The target is a histidine-containing phosphotransfer protein from Myrtoideae.

Target sequence: MMDLINSFLRDGDNSMRDLADLLNARNVDFTKVTTAAHLIKGGGNSLGGCRVVAAARALINASFDQDKLRCETSHEWVVNEYYHFRDILRTLYQMERAVINNESRRRG

Starting binder sequence: MKKEDISKEELIKRAERMKKELKKDHKIMKKSGDDNAGLFEKLMKELFKLYDELKKSSDSDGSEILKKMLEVIRQIIKVGREAAKK

Predicted starting complex, target first:
Amino acid sequence: MMDLINSFLRDGDNSMRDLADLLNARNVDFTKVTTAAHLIKGGGNSLGGCRVVAAARALINASFDQDKLRCETSHEWVVNEYYHFRDILRTLYQMERAVINNESRRRG
Amino acid sequence: MKKEDISKEELIKRAERMKKELKKDHKIMKKSGDDNAGLFEKLMKELFKLYDELKKSSDSDGSEILKKMLEVIRQIIKVGREAAKK
């Protein structure tokens, strides 16, 4: 679970930067927006983040329609849900780490 | 390892935030009529009970309580994955 969390948070943080850059460009590359949003949706599905999945789906749909205004609205939603979910995942990571460290102390 | 390890106080603060987020998830599941809303509530209540035990625990018992909490959380994740498939 810790490796899955780390992998998702790395990809998610990168996707947040990529989406911001893509939507600020003069010409929006909607194919790349869709790709970045799919990474968030896939990771959210794997880790049970229902709200971040719903937000990512909205962005995918807006991107498919090439609707920049809806993409901007959905992007704000994705960012908000991603960072709330990231806080949960960081807490889980720290809980697992605390268990591992305590077991090392008992054996040593 | 002292810098990478969080204190019990900090872990408690983060767990309070997690409780709020799980309550939001449960509320949405109930409103949408998700078949697993009852199971999610049971697991959430079990997790909150274990969290209260962690806050009261001695240092010697805390690790075992955390292990139980992590097992309950894995089940909550599994329920969330099933809800996302719908």
């Amino acid at each position: 679970m810790m490796d899955l969390i780390n992998s998702f948070l790395r990809d998610g943080d990168n996707s947040m930067r990529d989406l911001a850059d893509l939507l600020n460009a003069r010409n929006v590359d909607f194919t790349k927006v869709t790709t970045a949003a799919h990474l968030i949706k896939g990771g959210g599905n794997s880790l049970g983040g229902c709200r971040v999945v719903a937000a990512a789906r909205a962005l995918i749909n807006a991107s498919f329609d090439q609707d920049k205004l809806r993409c901007e609205t959905s992007h704000e939603w994705v960012v908000n849900e991603y960072y709330h979910f990231r806080d949960i995942l960081r807490t889980l990571y720290q809980m697992e780490r605390a268990v591992i460290n305590n077991e090392s102390r008992r054996r040593g | 390892m002292k810098k990478e390890d969080i204190s019990k106080e900090e872990l408690i603060k983060r767990a309070e935030r997690m409780k709020k987020e799980l309550k939001k998830d449960h509320k949405i599941m109930k409103k949408s009529g998700d078949d697993n809303a009852g199971l999610f509530e049971k697991l959430m209540k079990e997790l909150f009970k274990l969290y209260d035990e962690l806050k009261k625990s001695s240092d010697s018992d805390g690790s075992e309580i955390l292990k139980k909490m992590l097992e309950v959380i894995r089940q909550i994740i599994k329920v969330g994955r099933e809800a996302a498939k719908k």

All structures and effects described here were computed rather than measured, by comparing predicted complexes.

The Asp25→Ile variant, altered in the binder's first helix, had far lower predicted affinity than the running best, at this point the starting design. Asp25 had rested against the target's Arg51 and formed a salt bridge with it. Isoleucine cannot pair with a positive charge, which may explain the loss, although the variant could not be placed reliably on the target.

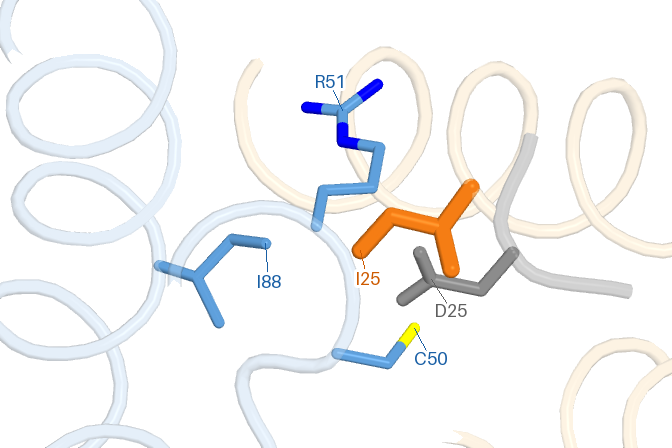
Asp25→Ile beside the target's Cys50, Arg51 and Ile88, with the old side chain gray, the new one orange and target residues blue. In every panel, a dashed line is a polar contact in that particular model; the text follows the consensus of the predictions, so the two can differ.

The Lys67→Leu variant, in the third helix, was predicted to be a weaker binder than the running best. Lysine had touched the target's Val99 and formed a salt bridge with Glu103, despite the like charge of Arg106 nearby. Leucine kept only Val99. Binder Arg74 also lost its salt bridge to the target's Glu96, and binder Arg81 its contact with Ser46, so the cost may have extended along the helix.

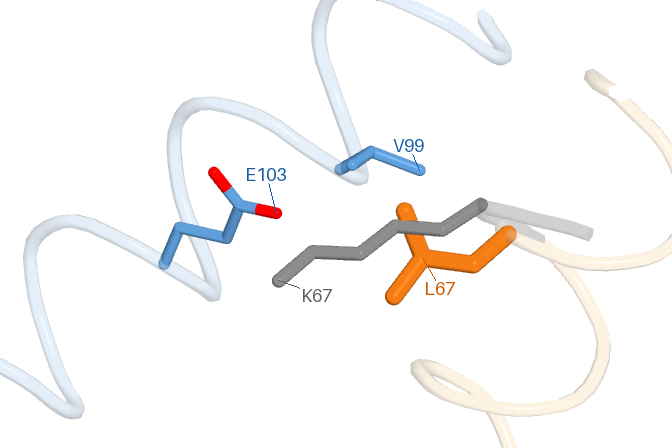
Lys67→Leu with the target's Val99 and Glu103.

Benchmarked against the running best, the third-helix variant with Leu70→Gly and Arg81→Met ranked lower for predicted binding. Leu70 had covered the target's Met95, Glu96 and Val99, whereas glycine, which has no side chain and tends to destabilize helices, made no lasting contact. Methionine gave up arginine's contact with the target's Ser46 and only grazed Gly48. Either substitution could have been responsible.

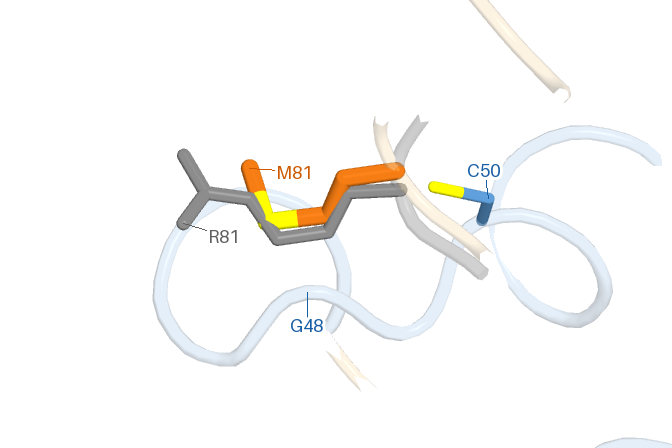
Arg81→Met near the target's Gly48 and Cys50, with the old binder laid onto the new pose.

With Ile6→Leu in the N-terminal loop and Glu21→Ser in the first helix, predicted binding was enhanced, and this variant became the running best. Leucine lay against the target's Gln94, as isoleucine had. Serine traded glutamate's salt bridge with the target's Arg51 for a hydrogen bond, kept the backbone hydrogen bond to Arg51 and the contact with Ile88, and let go of His84. Binder Met18 and Asp25 newly reached the target's Leu92 and Cys50, respectively. This comparison alone could not divide the credit.

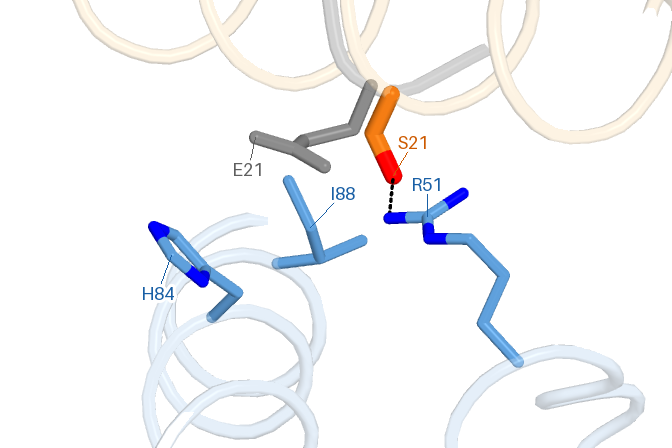
Glu21→Ser with the target's Arg51, His84 and Ile88.

Met18→Leu in the first helix, together with Ile73→Leu in the third, made modelled binding deteriorate sharply. Met18 had lain across the target's Ile88, Thr91 and Leu92, and Ile73 against Leu92 and Met95. The variant had no dependable placement on the target. Both substitutions preserved hydrophobicity, so shape probably mattered at one or both positions.

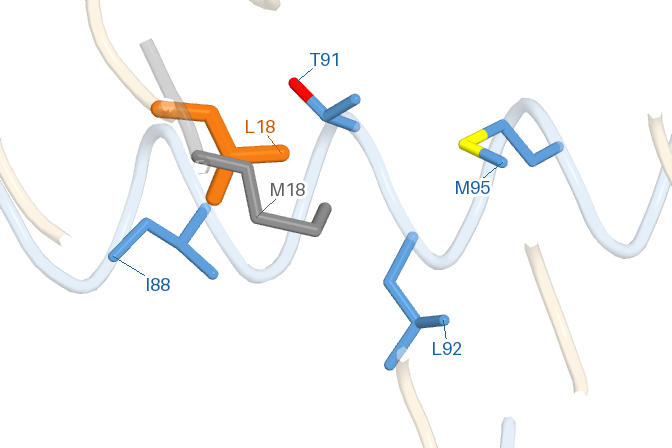
Met18→Leu with the target's Ile88, Thr91, Leu92 and Met95.

The Lys2→Leu variant seemed to have about the same predicted affinity as the running best and was not kept. Lysine, in the N-terminal loop, had made no persistent contact, while leucine leaned on the target's Arg90. A contact from a presumably flexible chain end may be worth little.

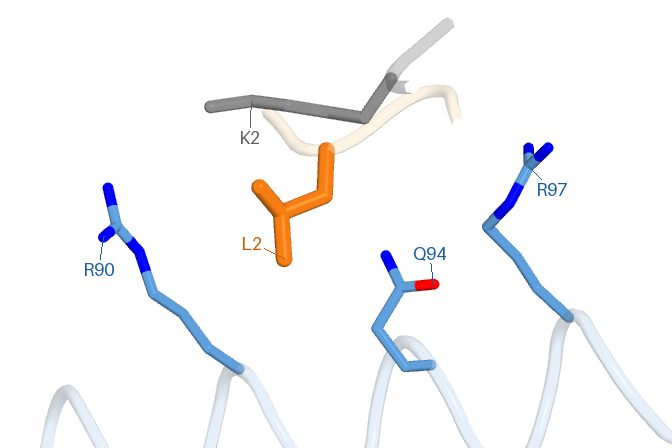
Lys2→Leu with the target's Arg90, Gln94 and Arg97.

The Asp5→Thr variant, in the same loop, was predicted to bind much like the running best and was set aside. Aspartate had formed a salt bridge with the target's Arg97 and a hydrogen bond with Asn101; threonine merely brushed Gln94, Ala98 and Asn101. Those polar bonds appeared dispensable, perhaps because water competes well for exposed partners.

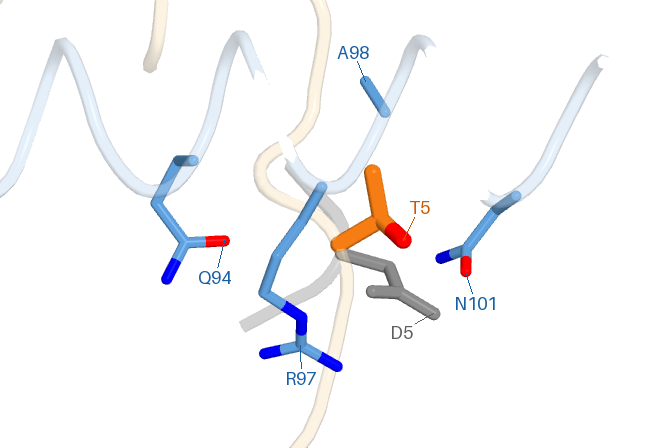
Asp5→Thr with the target's Gln94, Arg97, Ala98 and Asn101.

Against the running best, the third-helix Ser63→Leu variant ranked about equally for computed binding and was not adopted. Serine's hydrogen bond to the target's Asn102 gave way to leucine packing against Val99, Asn102 and Arg106. The added surface may simply have offset the lost bond.

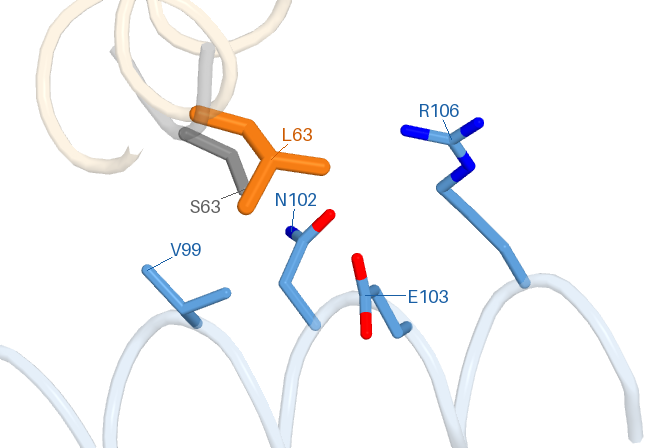
Ser63→Leu with the target's Val99, Asn102, Glu103 and Arg106.

With Leu11→Tyr in the first helix and Ile77→Thr in the third, predicted binding diminished. Leu11 had touched the target's Gln94 and Met95, but tyrosine retained only Met95. Threonine still met the target's Leu47, as isoleucine had, though with a smaller, more polar side chain. Poorer hydrophobic packing at either site was a plausible cause.

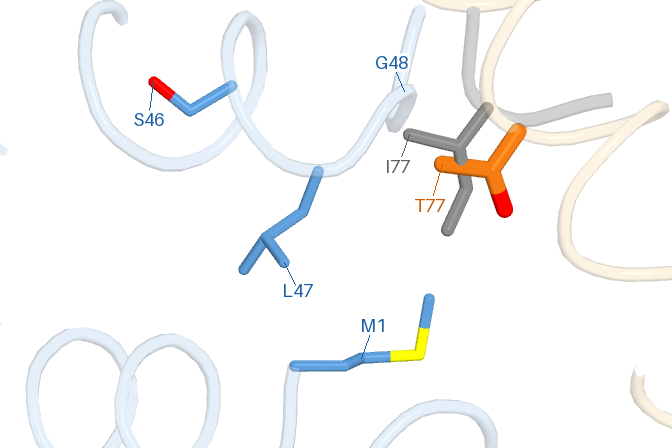
Ile77→Thr with the target's Met1, Ser46, Leu47 and Gly48.

Ala83→Val, near the end of the third helix, improved modelled binding and was carried forward. Alanine had made no sustained contact, whereas valine reached the target's Cys50. Its two extra methyl groups probably filled a gap beside that fairly nonpolar side chain.

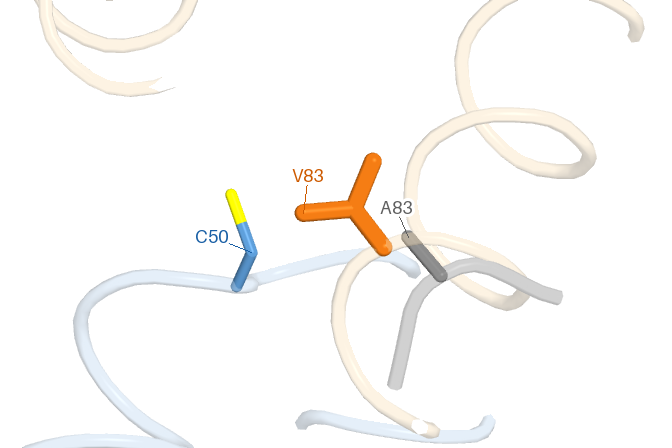
Ala83→Val with the target's Cys50.

The Arg81→Lys variant, in the same helix, appeared to match the running best in predicted affinity and was not retained. Lysine stayed against the target's Ser46 but lost arginine's hydrogen bond to its backbone. That bond seemed inessential, although new contacts from binder Asp25 and Ala84, to the target's Arg51 and Cys50 respectively, may have compensated.

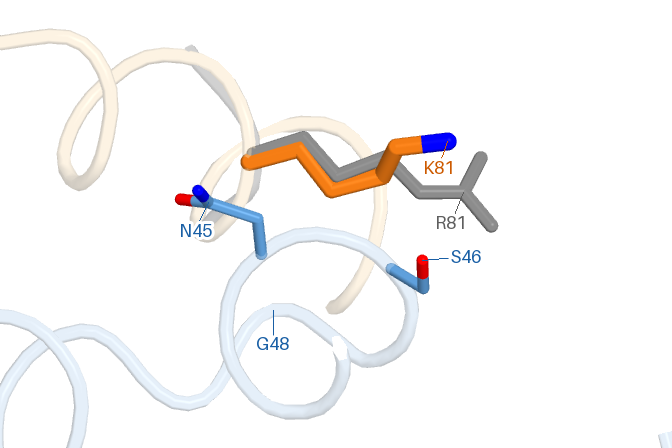
Arg81→Lys with the target's Asn45, Ser46 and Gly48.

The Ile77→Phe variant was predicted to be a much weaker binder than the running best. Isoleucine had sat against the target's Leu47, and the phenyl ring met Leu92 instead. The ring was probably too bulky for the original niche. Together with the earlier threonine variant, which carried a second substitution, this suggested a preference for a medium-sized aliphatic side chain.

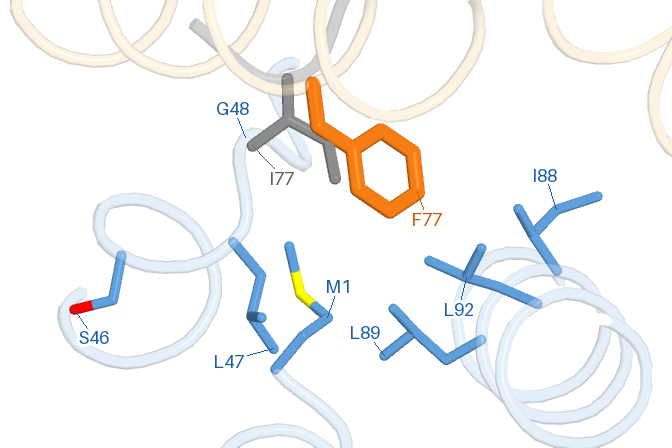
Ile77→Phe with surrounding target residues, including Met1, Leu47, Ile88 and Leu92.

Compared with the running best, the Leu70→Val variant ranked lower for predicted binding. Both residues touched the target's Met95 and Glu96, so the contacts did not explain the drop. Valine is shorter and less comfortable in a helix, and either drawback would also fit the earlier variant containing glycine here.

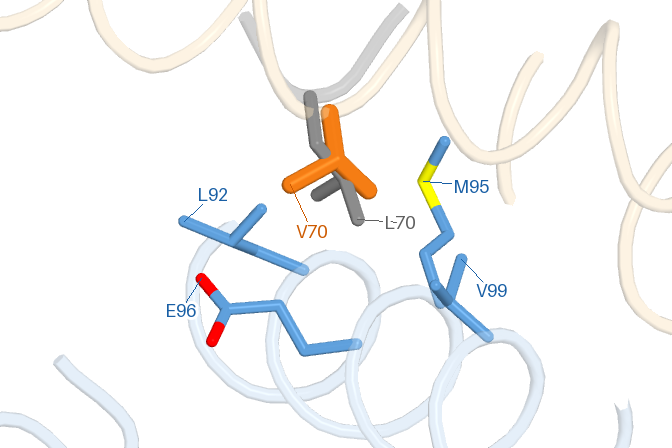
Leu70→Val with the target's Leu92, Met95, Glu96 and Val99.

With Ser21→Glu, which restored the starting residue, computed binding diminished. Glutamate regained its salt bridge with the target's Arg51 and its contact with His84, now with a hydrogen bond, yet serine remained preferable. The cost of stripping water from a carboxylate beside the target's Ile88 may have outweighed those bonds. This result suggested that serine had contributed to the earlier gain made alongside Ile6→Leu.

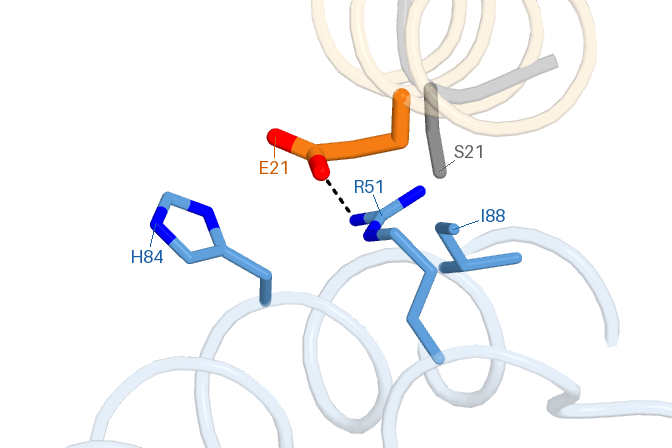
Ser21→Glu with the target's Arg51, His84 and Ile88.

Ser21→Tyr improved predicted binding, and the variant became the running best. Tyrosine gave up serine's side-chain hydrogen bond to the target's Arg51 but kept the backbone one, and it packed against Arg51, His84, Phe85 and Ile88. An aromatic ring can lie against both arginine and other rings. The order of tyrosine, then serine, then glutamate suggested a site that favored an uncharged residue, especially one able to fill it.

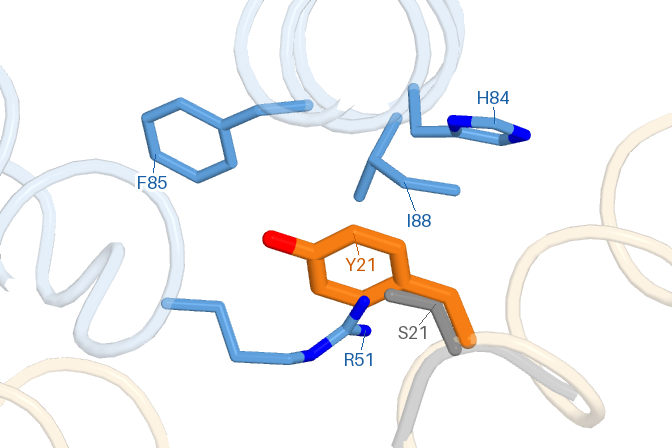
Ser21→Tyr with the target's Arg51, His84, Phe85 and Ile88.

The third-helix Leu66→Ile variant had seemingly unchanged predicted affinity and was left behind. Both isomers rested on the target's Met95 and Val99, so this hydrophobic patch apparently tolerated a shift in branching.

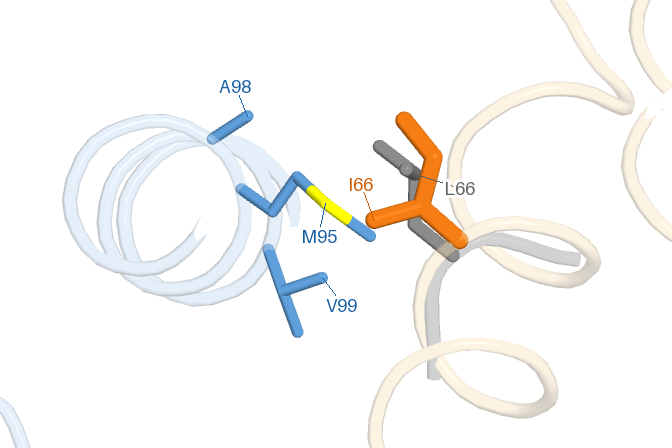
Leu66→Ile with the target's Met95, Ala98 and Val99.

The Ser7→Thr variant was modelled as essentially no different from the running best in binding and was not kept. Neither residue at this loop position held a contact with the target, which probably left the extra methyl group nothing to pack against.

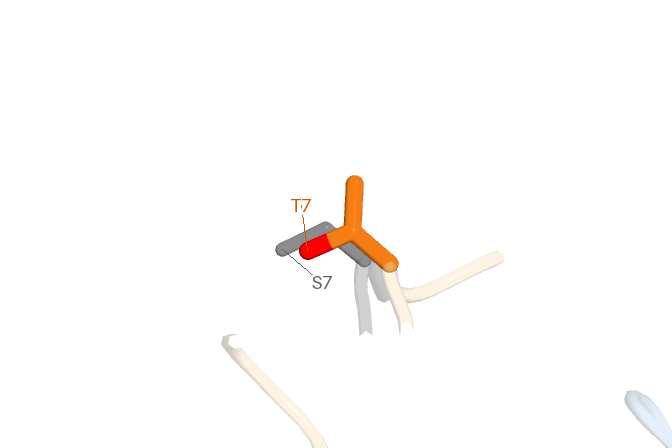
Ser7→Thr, with no target residue close enough to be drawn.

Benchmarked against the running best, which now contained Tyr21 and Val83, Lys2→Leu ranked about equally for predicted binding and was not adopted. Lysine had stayed clear of the target, and leucine only skimmed its Arg90, Tyr93, Gln94 and Arg97. As before, a hydrophobic residue at this chain end offered no apparent benefit.

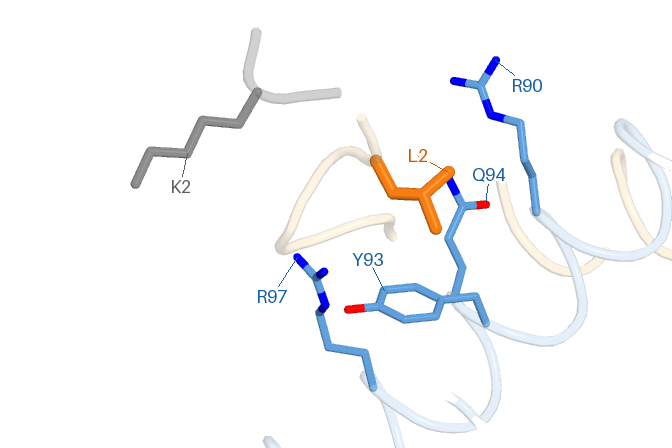
Lys2→Leu near the target's Arg90, Tyr93, Gln94 and Arg97, with the old binder laid onto the new pose.

The best design overall carried Ile6→Leu, Glu21→Tyr and Ala83→Val. It was predicted to bind far better than the starting design, with a confidently modelled interface.

Final binder sequence: MKKEDLSKEELIKRAERMKKYLKKDHKIMKKSGDDNAGLFEKLMKELFKLYDELKKSSDSDGSEILKKMLEVIRQIIKVGREVAKK

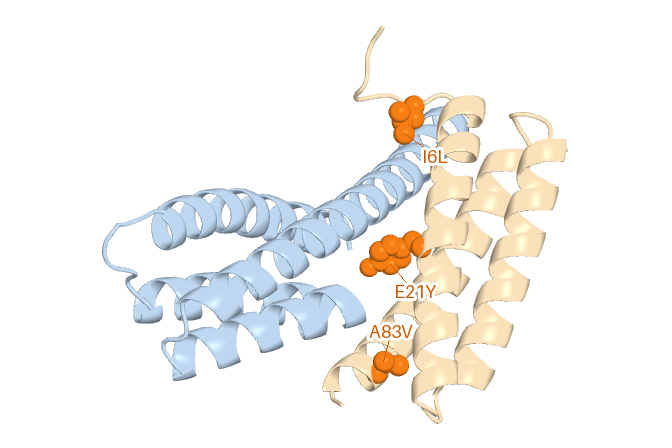
The final complex, with the target pale blue, the binder pale orange and side chains that differ from the start as orange spheres.

For this target, the predictions favored a binder that surrounded Arg51 with an acidic residue at position 25 and an aromatic one at 21, whose ring also covered the target's His84, Phe85 and Ile88. They favored well-fitted hydrophobic side chains along the third helix: leucine or isoleucine at 66 and leucine at 70 over the target's Met95, isoleucine at 77 against Leu47, and valine at 83 against Cys50. Lysine at 67, facing the target's Glu103, was also preferred. Binder Leu11, Met18 and Ile73 looked worth keeping, though each was changed only as part of a pair.

The predictions argued against replacing the charges at binder positions 25 and 67 with hydrophobic residues, placing glutamate at 21, shortening Leu70 or putting a phenyl ring at 77. The single substitutions tried at 2, 5, 7, 63 and 81 made little computed difference.